Nanobody substitutions against a Xenorhabdus DUF5405 protein

A leucine on a helix near the C-terminus was the landmark of the site examined on this target, a DUF5405 domain-containing protein from Xenorhabdus. Alanines and arginines shared its helix, and the site also took in a loop near the N-terminus and the C-terminal tail.

Target sequence, possibly a single domain of the protein: MNESIILDPKDGVYITDTRFAVVTHEKHPGKRALLQVGTYDRRYSLVGWHDSDVSLVAELVNLHVSHIRHQMRSVDDYLNTVEVITRRCQAALNLLNPDTYGGIVV

Starting nanobody (VHH) sequence: EVQLVESGGGLVQPGGSLTLSCAASGFGFDSDITAWYRQAPGKKRELVAYIFFEGIGRYMKSVKGRFTISRDNAKNSVYLQMNSLRAEDTAVYYCAAIDDSTQPIYWGQGTLVTVSS

Here is the predicted structure of the unmutated complex.
């Protein structure tokens, strides 16, 4: 199953101002992979597969917040950070799968 | 009232260039992401390039190095400069805007690009 799969962040959507990208693969229908990009030697690594947008967003927020927690000075800083990263992640997911949210032709 | 109007499509020879424009009104240009998609006959609509409000553009592999996405905040517009065009770039090109990640994507009507001898 997974031994033939190559996941490349350039086949997906980078999440603004983070080291993460989201991709899909035809061998995993209905799932999204969270990739961490910018590892040593310019490689990327699979963080995990997710069956839902909420599951993926939650994992990313946790990883990102854990990384920058020492820079936060208040609960308000935390809330703003979670909101911003959540919105950026959801925007990337929308780009990757635009039919999910029902588009409006204008 | 929200509008996204694509323009700049047409007939061009292989190796040629075109610039597509997406003019937004009503909301649009301060949206977090503006994107270009394309749909060739009988194929699924595919993402081509996208640009964040801060002006950083990103590209799918099929067009990287040939296409450039940019934005002009004063004109409420996003552009797709297409160079070194190939027959496989023939498609209807759509502008799309995402104003809030919880809102529906707004689509323009599309502009036809034909790359043909």

All structures and outcomes here were predicted by a structural model and, however plausible, have not been verified by measurement. Residues are numbered sequentially along each chain, not by an antibody scheme. A script chose the substitutions, and each mutant was built on and compared with the working design, meaning the best one up to that point.

T102L, in the binder's CDR3, came out behind the starting design in the prediction. Neither version could be placed reliably on the target, so no contact explained why a larger, nonpolar leucine did worse than threonine.

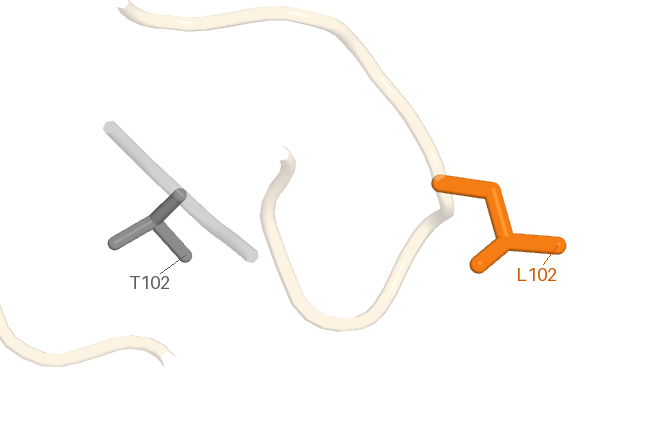
T102L with the old binder laid onto the new pose, the old side chain in gray and the new in orange; target residues are blue in the close-ups, but none is near enough to appear here. Each close-up shows one of several predicted models, with close polar atoms joined by dashes; only those that persist from model to model count as bonds in the text.

Y50M, in CDR2, weakened the modelled interaction. It exchanged an aromatic ring and its hydroxyl for a flexible thioether chain, but the binding geometry was uncertain both before and after.

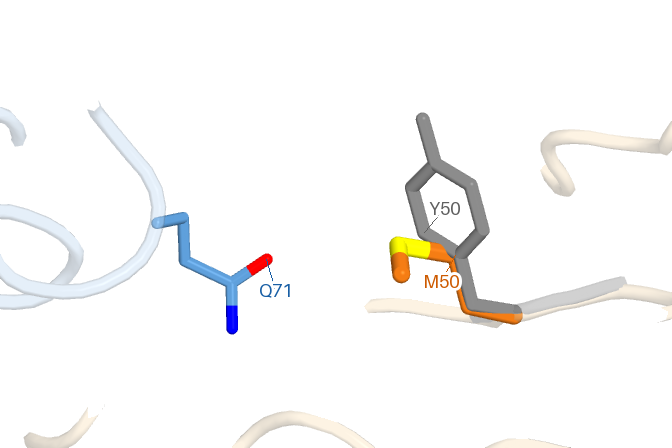
Y50M near target Q71, with the old binder laid onto the new pose.

Predicted affinity also decreased with Y50F. Phenylalanine differs from tyrosine only by the hydroxyl, which suggested that this group mattered, although there was no dependable pose in which to find its partner.

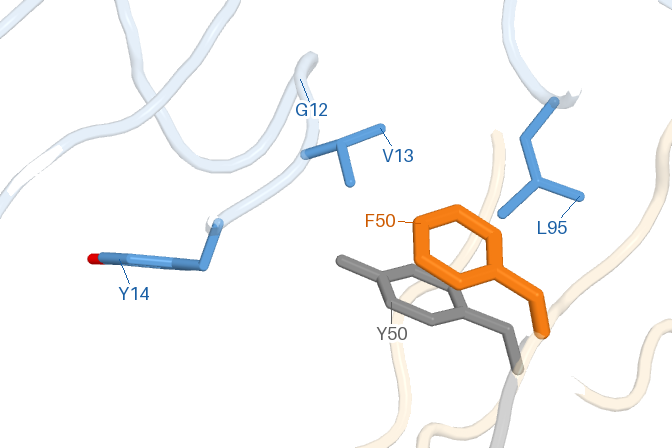
Y50F with target G12, V13, Y14 and L95.

Y50N fell behind in the prediction as well. Its placement was again unresolved, but a short polar amide was apparently no replacement for tyrosine. Binder Y50 stayed.

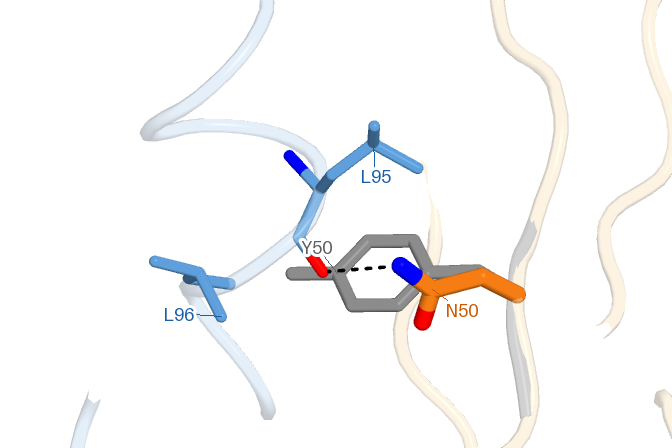
Y50N with target L95 and L96, the old binder superimposed on the new pose.

With I33F, in CDR1, the modelled interaction probably got weaker. The substitution put a bulky ring in place of a branched aliphatic chain, and without a trustworthy pose the effect could not be traced to a contact. The starting sequence remained the working design.

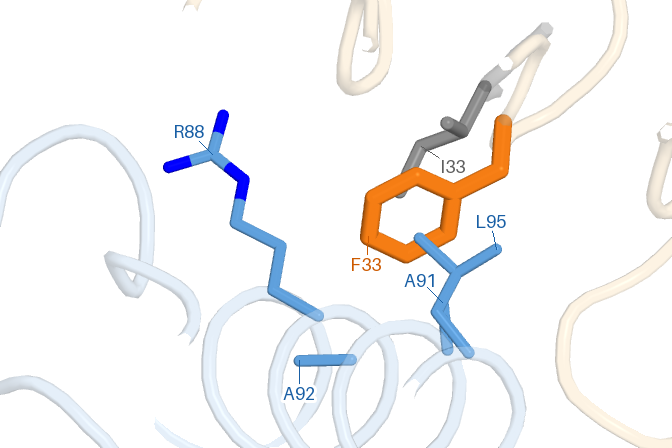
I33F with target R88, A91, A92 and L95.

I105M, in CDR3, increased predicted affinity and became the working design. Unlike its parent, this mutant settled into a credible pose. Binder M105 lay against target N94 and P98, and its backbone formed a hydrogen bond with the backbone of target I104 in the tail. Isoleucine has the same backbone groups, so the gain presumably came from side-chain shape. Unbranched, flexible methionine may have fitted against the end of the helix in a way that let the two backbones meet.

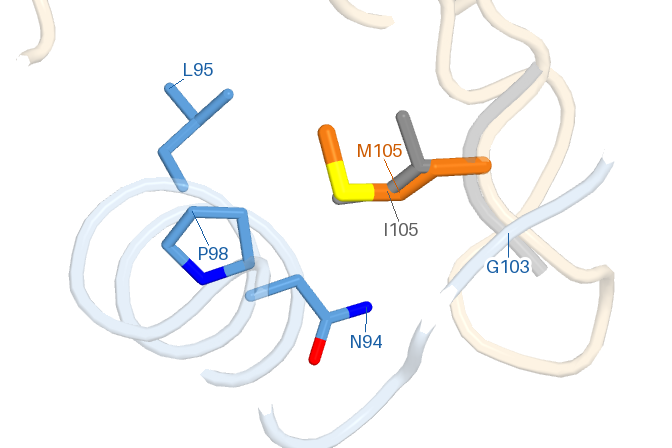
I105M with target N94, L95, P98 and G103.

E54Y, in CDR2, left predicted affinity about where it was. Binder E54 had formed a salt bridge with target R88, whereas the tyrosine rested on target T16 and hydrogen-bonded to the backbone of target D17. One interaction seemed to have been traded for others of similar worth, and the glutamate was kept.

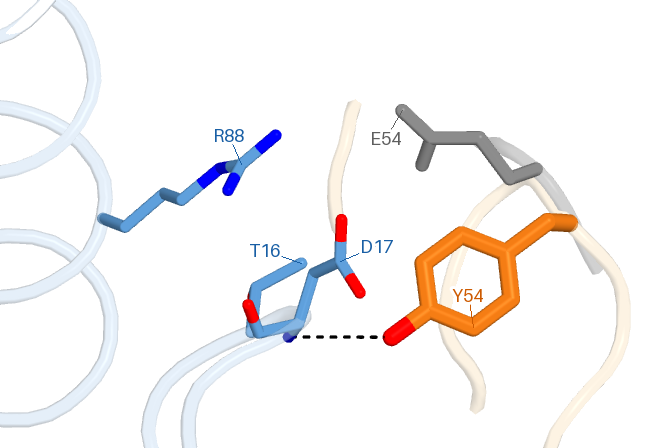
E54Y with target T16, D17 and R88.

R58W, also in CDR2, made the modelled interaction far weaker. Binder R58 had packed against target Y14, and with tryptophan the nanobody no longer had a well-defined position. Arginine can bend to lie along an aromatic ring, and a broad, rigid indole may have been unable to fit the same space.

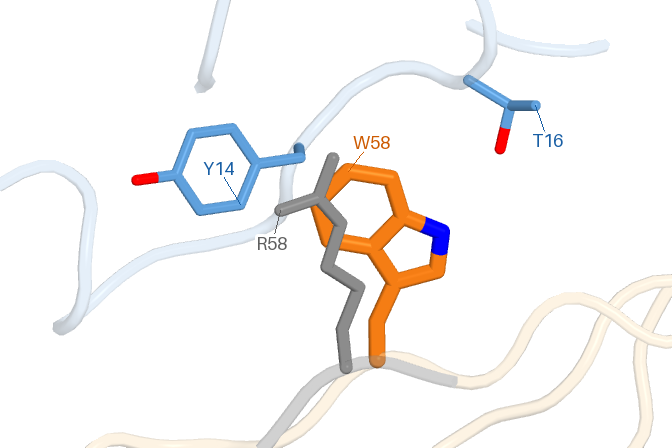
R58W with target Y14 and T16.

The CDR3 mutant S101N finished about level with the working design in the prediction. The serine had touched target Q90, while the asparagine only grazed target R87. Elsewhere, binder K64 came near target K10, another positive charge. These shifts had little net effect, and the substitution was not carried forward.

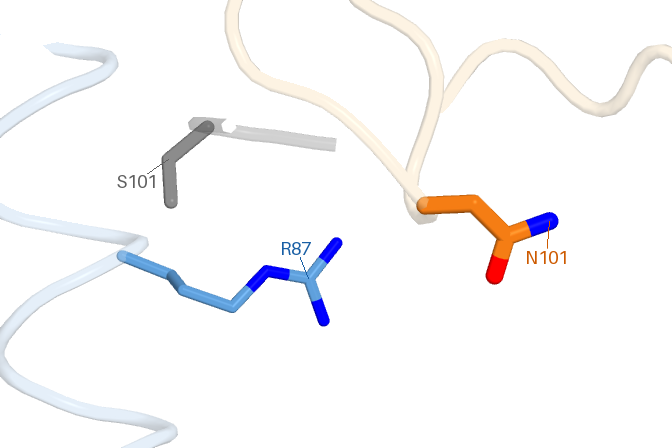
S101N beside target R87, with the old binder laid onto the new pose.

Y106L, further along CDR3, made no appreciable difference to the modelled interaction. Binder Y106 had leaned on target I104, but the leucine found no lasting partner. The backbone hydrogen bonds from binder M105 and W107 to target I104 also disappeared, as did the contact between binder L4 and target V106. The contacts did not explain why these losses cost so little. The working design kept its tyrosine.

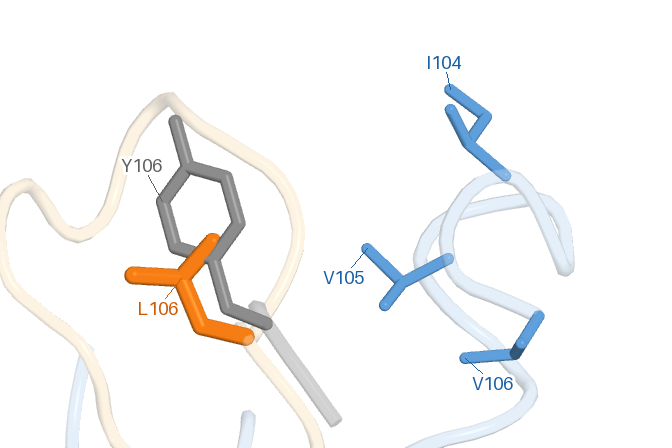
Y106L with target I104, V105 and V106.

Predicted affinity decreased sharply with Y50W. In the working design, binder Y50 sat against target V13 and L95 and hydrogen-bonded to the backbone of target Y14, linking the target's loop and helix. The mutant had no reliable pose. Tryptophan is larger and holds its hydrogen-bond donor in a different place, so it probably could not reproduce that arrangement.

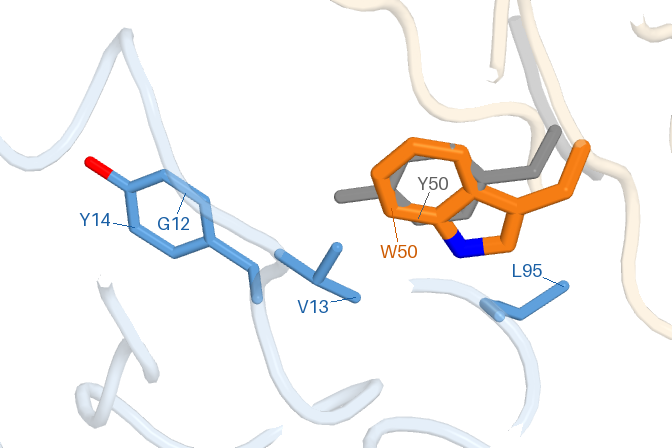
Y50W with target G12, V13, Y14 and L95.

Y50I likewise came out far behind in the prediction, and the pose again became uncertain. Isoleucine is hydrophobic, but it lacks the reach of tyrosine and has no side-chain group to offer the backbone of target Y14. Together with the methionine, phenylalanine, asparagine and tryptophan mutants, this suggested that the position needed both a ring of the original size and its hydroxyl.

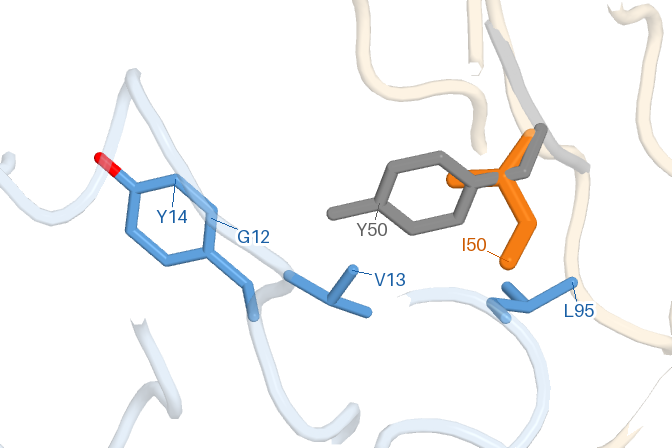
Y50I laid onto the earlier design's pose, with target G12, V13, Y14 and L95.

I33V made the modelled interaction far stronger and joined I105M in the working design. Valine touched target L95 just as isoleucine had, so the differences lay elsewhere. Binder D32 gained a salt bridge with target R87, and binder F52 gained packing against target R88 and A92, while binder I98 lost its contact with target L95. Removing a single carbon may have let CDR1 and CDR2 settle closer to the helix. That reading also fitted the probable setback with the larger phenylalanine.

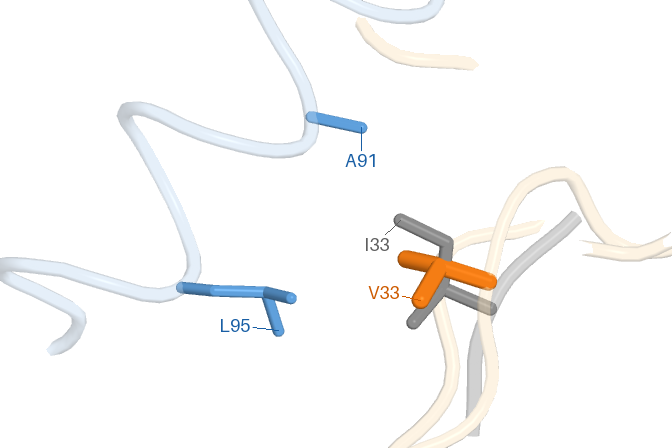
I33V with target A91 and L95.

R58G put the mutant far behind this new working design in the prediction. Glycine had no side chain to replace the arginine's packing on target Y14. Binder I56 picked up a contact with target T16, but binder F52 came away from target T16 and A92, and binder V2 from target V106. Since both glycine and tryptophan fared badly, the long, flexible arginine appeared to help hold the whole nanobody in position.

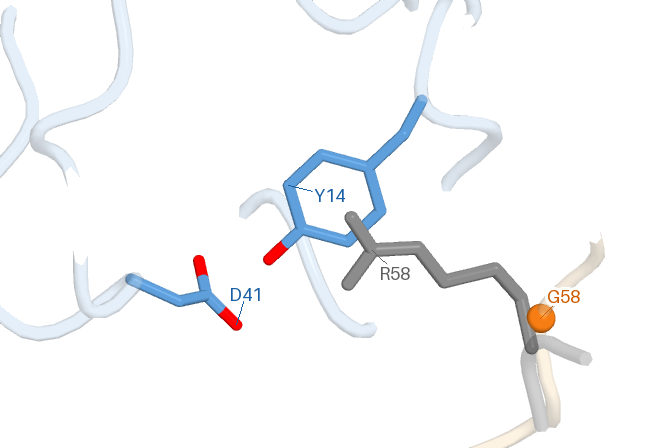
R58G with target Y14 and D41.

E54T brought a large decrease in predicted affinity. In the current pose, binder E54 lay near the similarly charged target D17, so removing it might have seemed helpful. Threonine, however, made no persistent contact, and binder F52 lost target R88 and A92 while binder V2 lost target V106. Tyrosine had been tolerated here before I33V was adopted, which hinted that the short, branched shape of threonine was more at fault than the missing charge. The local contacts did not settle the question.

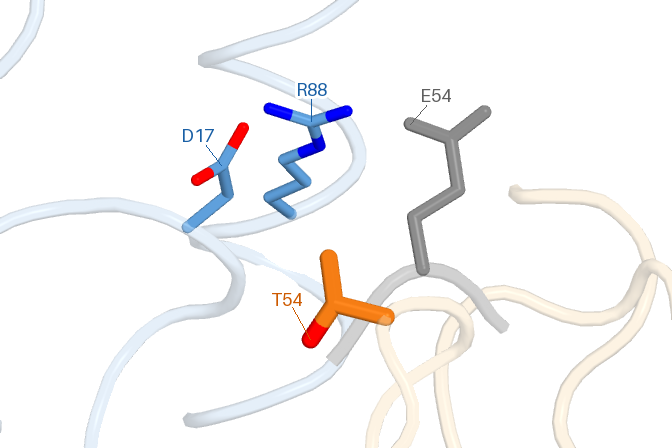
E54T with target D17 and R88.

The modelled interaction got weaker with F52D, in CDR2. The phenylalanine had nestled among target V13, T16, R88 and A92, and aspartate retained only T16. Neighbouring binder F53 gained contacts with target T16, R88 and A91, but target R87 lost both its salt bridge to binder D32 and its packing with binder S101. A small charged group probably suited this partly nonpolar patch poorly, with the adjacent ring making up only some of the loss.

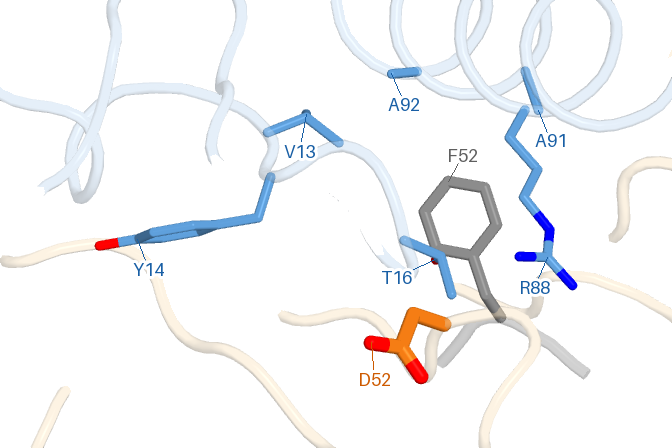
F52D with target V13, Y14, T16, R88, A91 and A92.

G55S, in the same loop, greatly decreased predicted affinity. Binder G55 had only brushed target T16, yet the serine mutant could not be placed with any certainty. So marginal a contact did not account for the result. The loop may have needed a backbone conformation that favors glycine, or it may have lacked room for a side chain.

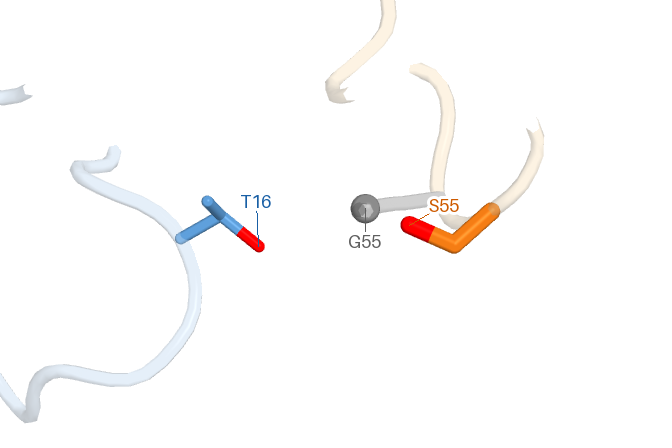
G55S laid onto the earlier design's pose, beside target T16.

The best design overall was I33V+I105M. It came out far ahead of the starting nanobody in the prediction, and its interface was modelled with moderate confidence.

Final sequence: EVQLVESGGGLVQPGGSLTLSCAASGFGFDSDVTAWYRQAPGKKRELVAYIFFEGIGRYMKSVKGRFTISRDNAKNSVYLQMNSLRAEDTAVYYCAAIDDSTQPMYWGQGTLVTVSS

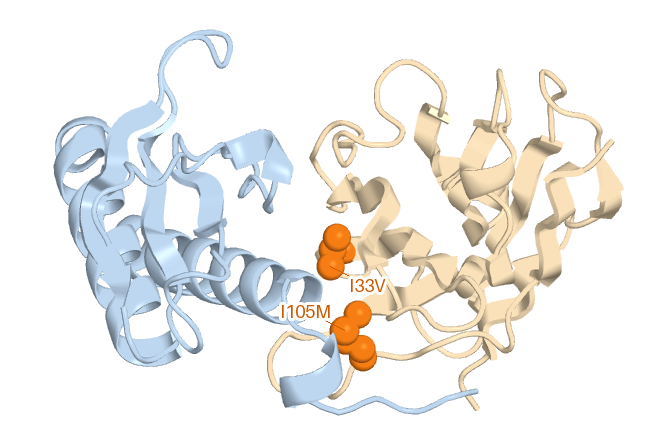
The whole final complex, with the target in pale blue, the binder in pale orange and the side chains from I33V+I105M as orange spheres.

Taken together, the predictions favored a binder that surrounded target L95 and reached both the loop and the tail. Binder V33, Y37 and Y50 covered that leucine. Position 33 did best with a small hydrophobic side chain, and position 50 with a tyrosine that could also hydrogen-bond to the loop's backbone. CDR2 was best served by an aromatic F52 between loop and helix, a long side chain at 54, glycine at 55 and arginine at 58 against target Y14.

Toward the tail, the predictions preferred flexible methionine to isoleucine at binder position 105. Binder M105 and W107 made backbone hydrogen bonds to the tail, although Y106L left the worth of those bonds in doubt. Salt bridges from binder D32 to target R87, and from binder K61 to target D8 and D11, also featured in the modelled interface but were not tested directly. The changes to avoid, on these predictions, were replacing binder Y50, putting aspartate at 52, threonine at 54, serine at 55, glycine or tryptophan at 58 or leucine at 102, and probably adding bulk at 33.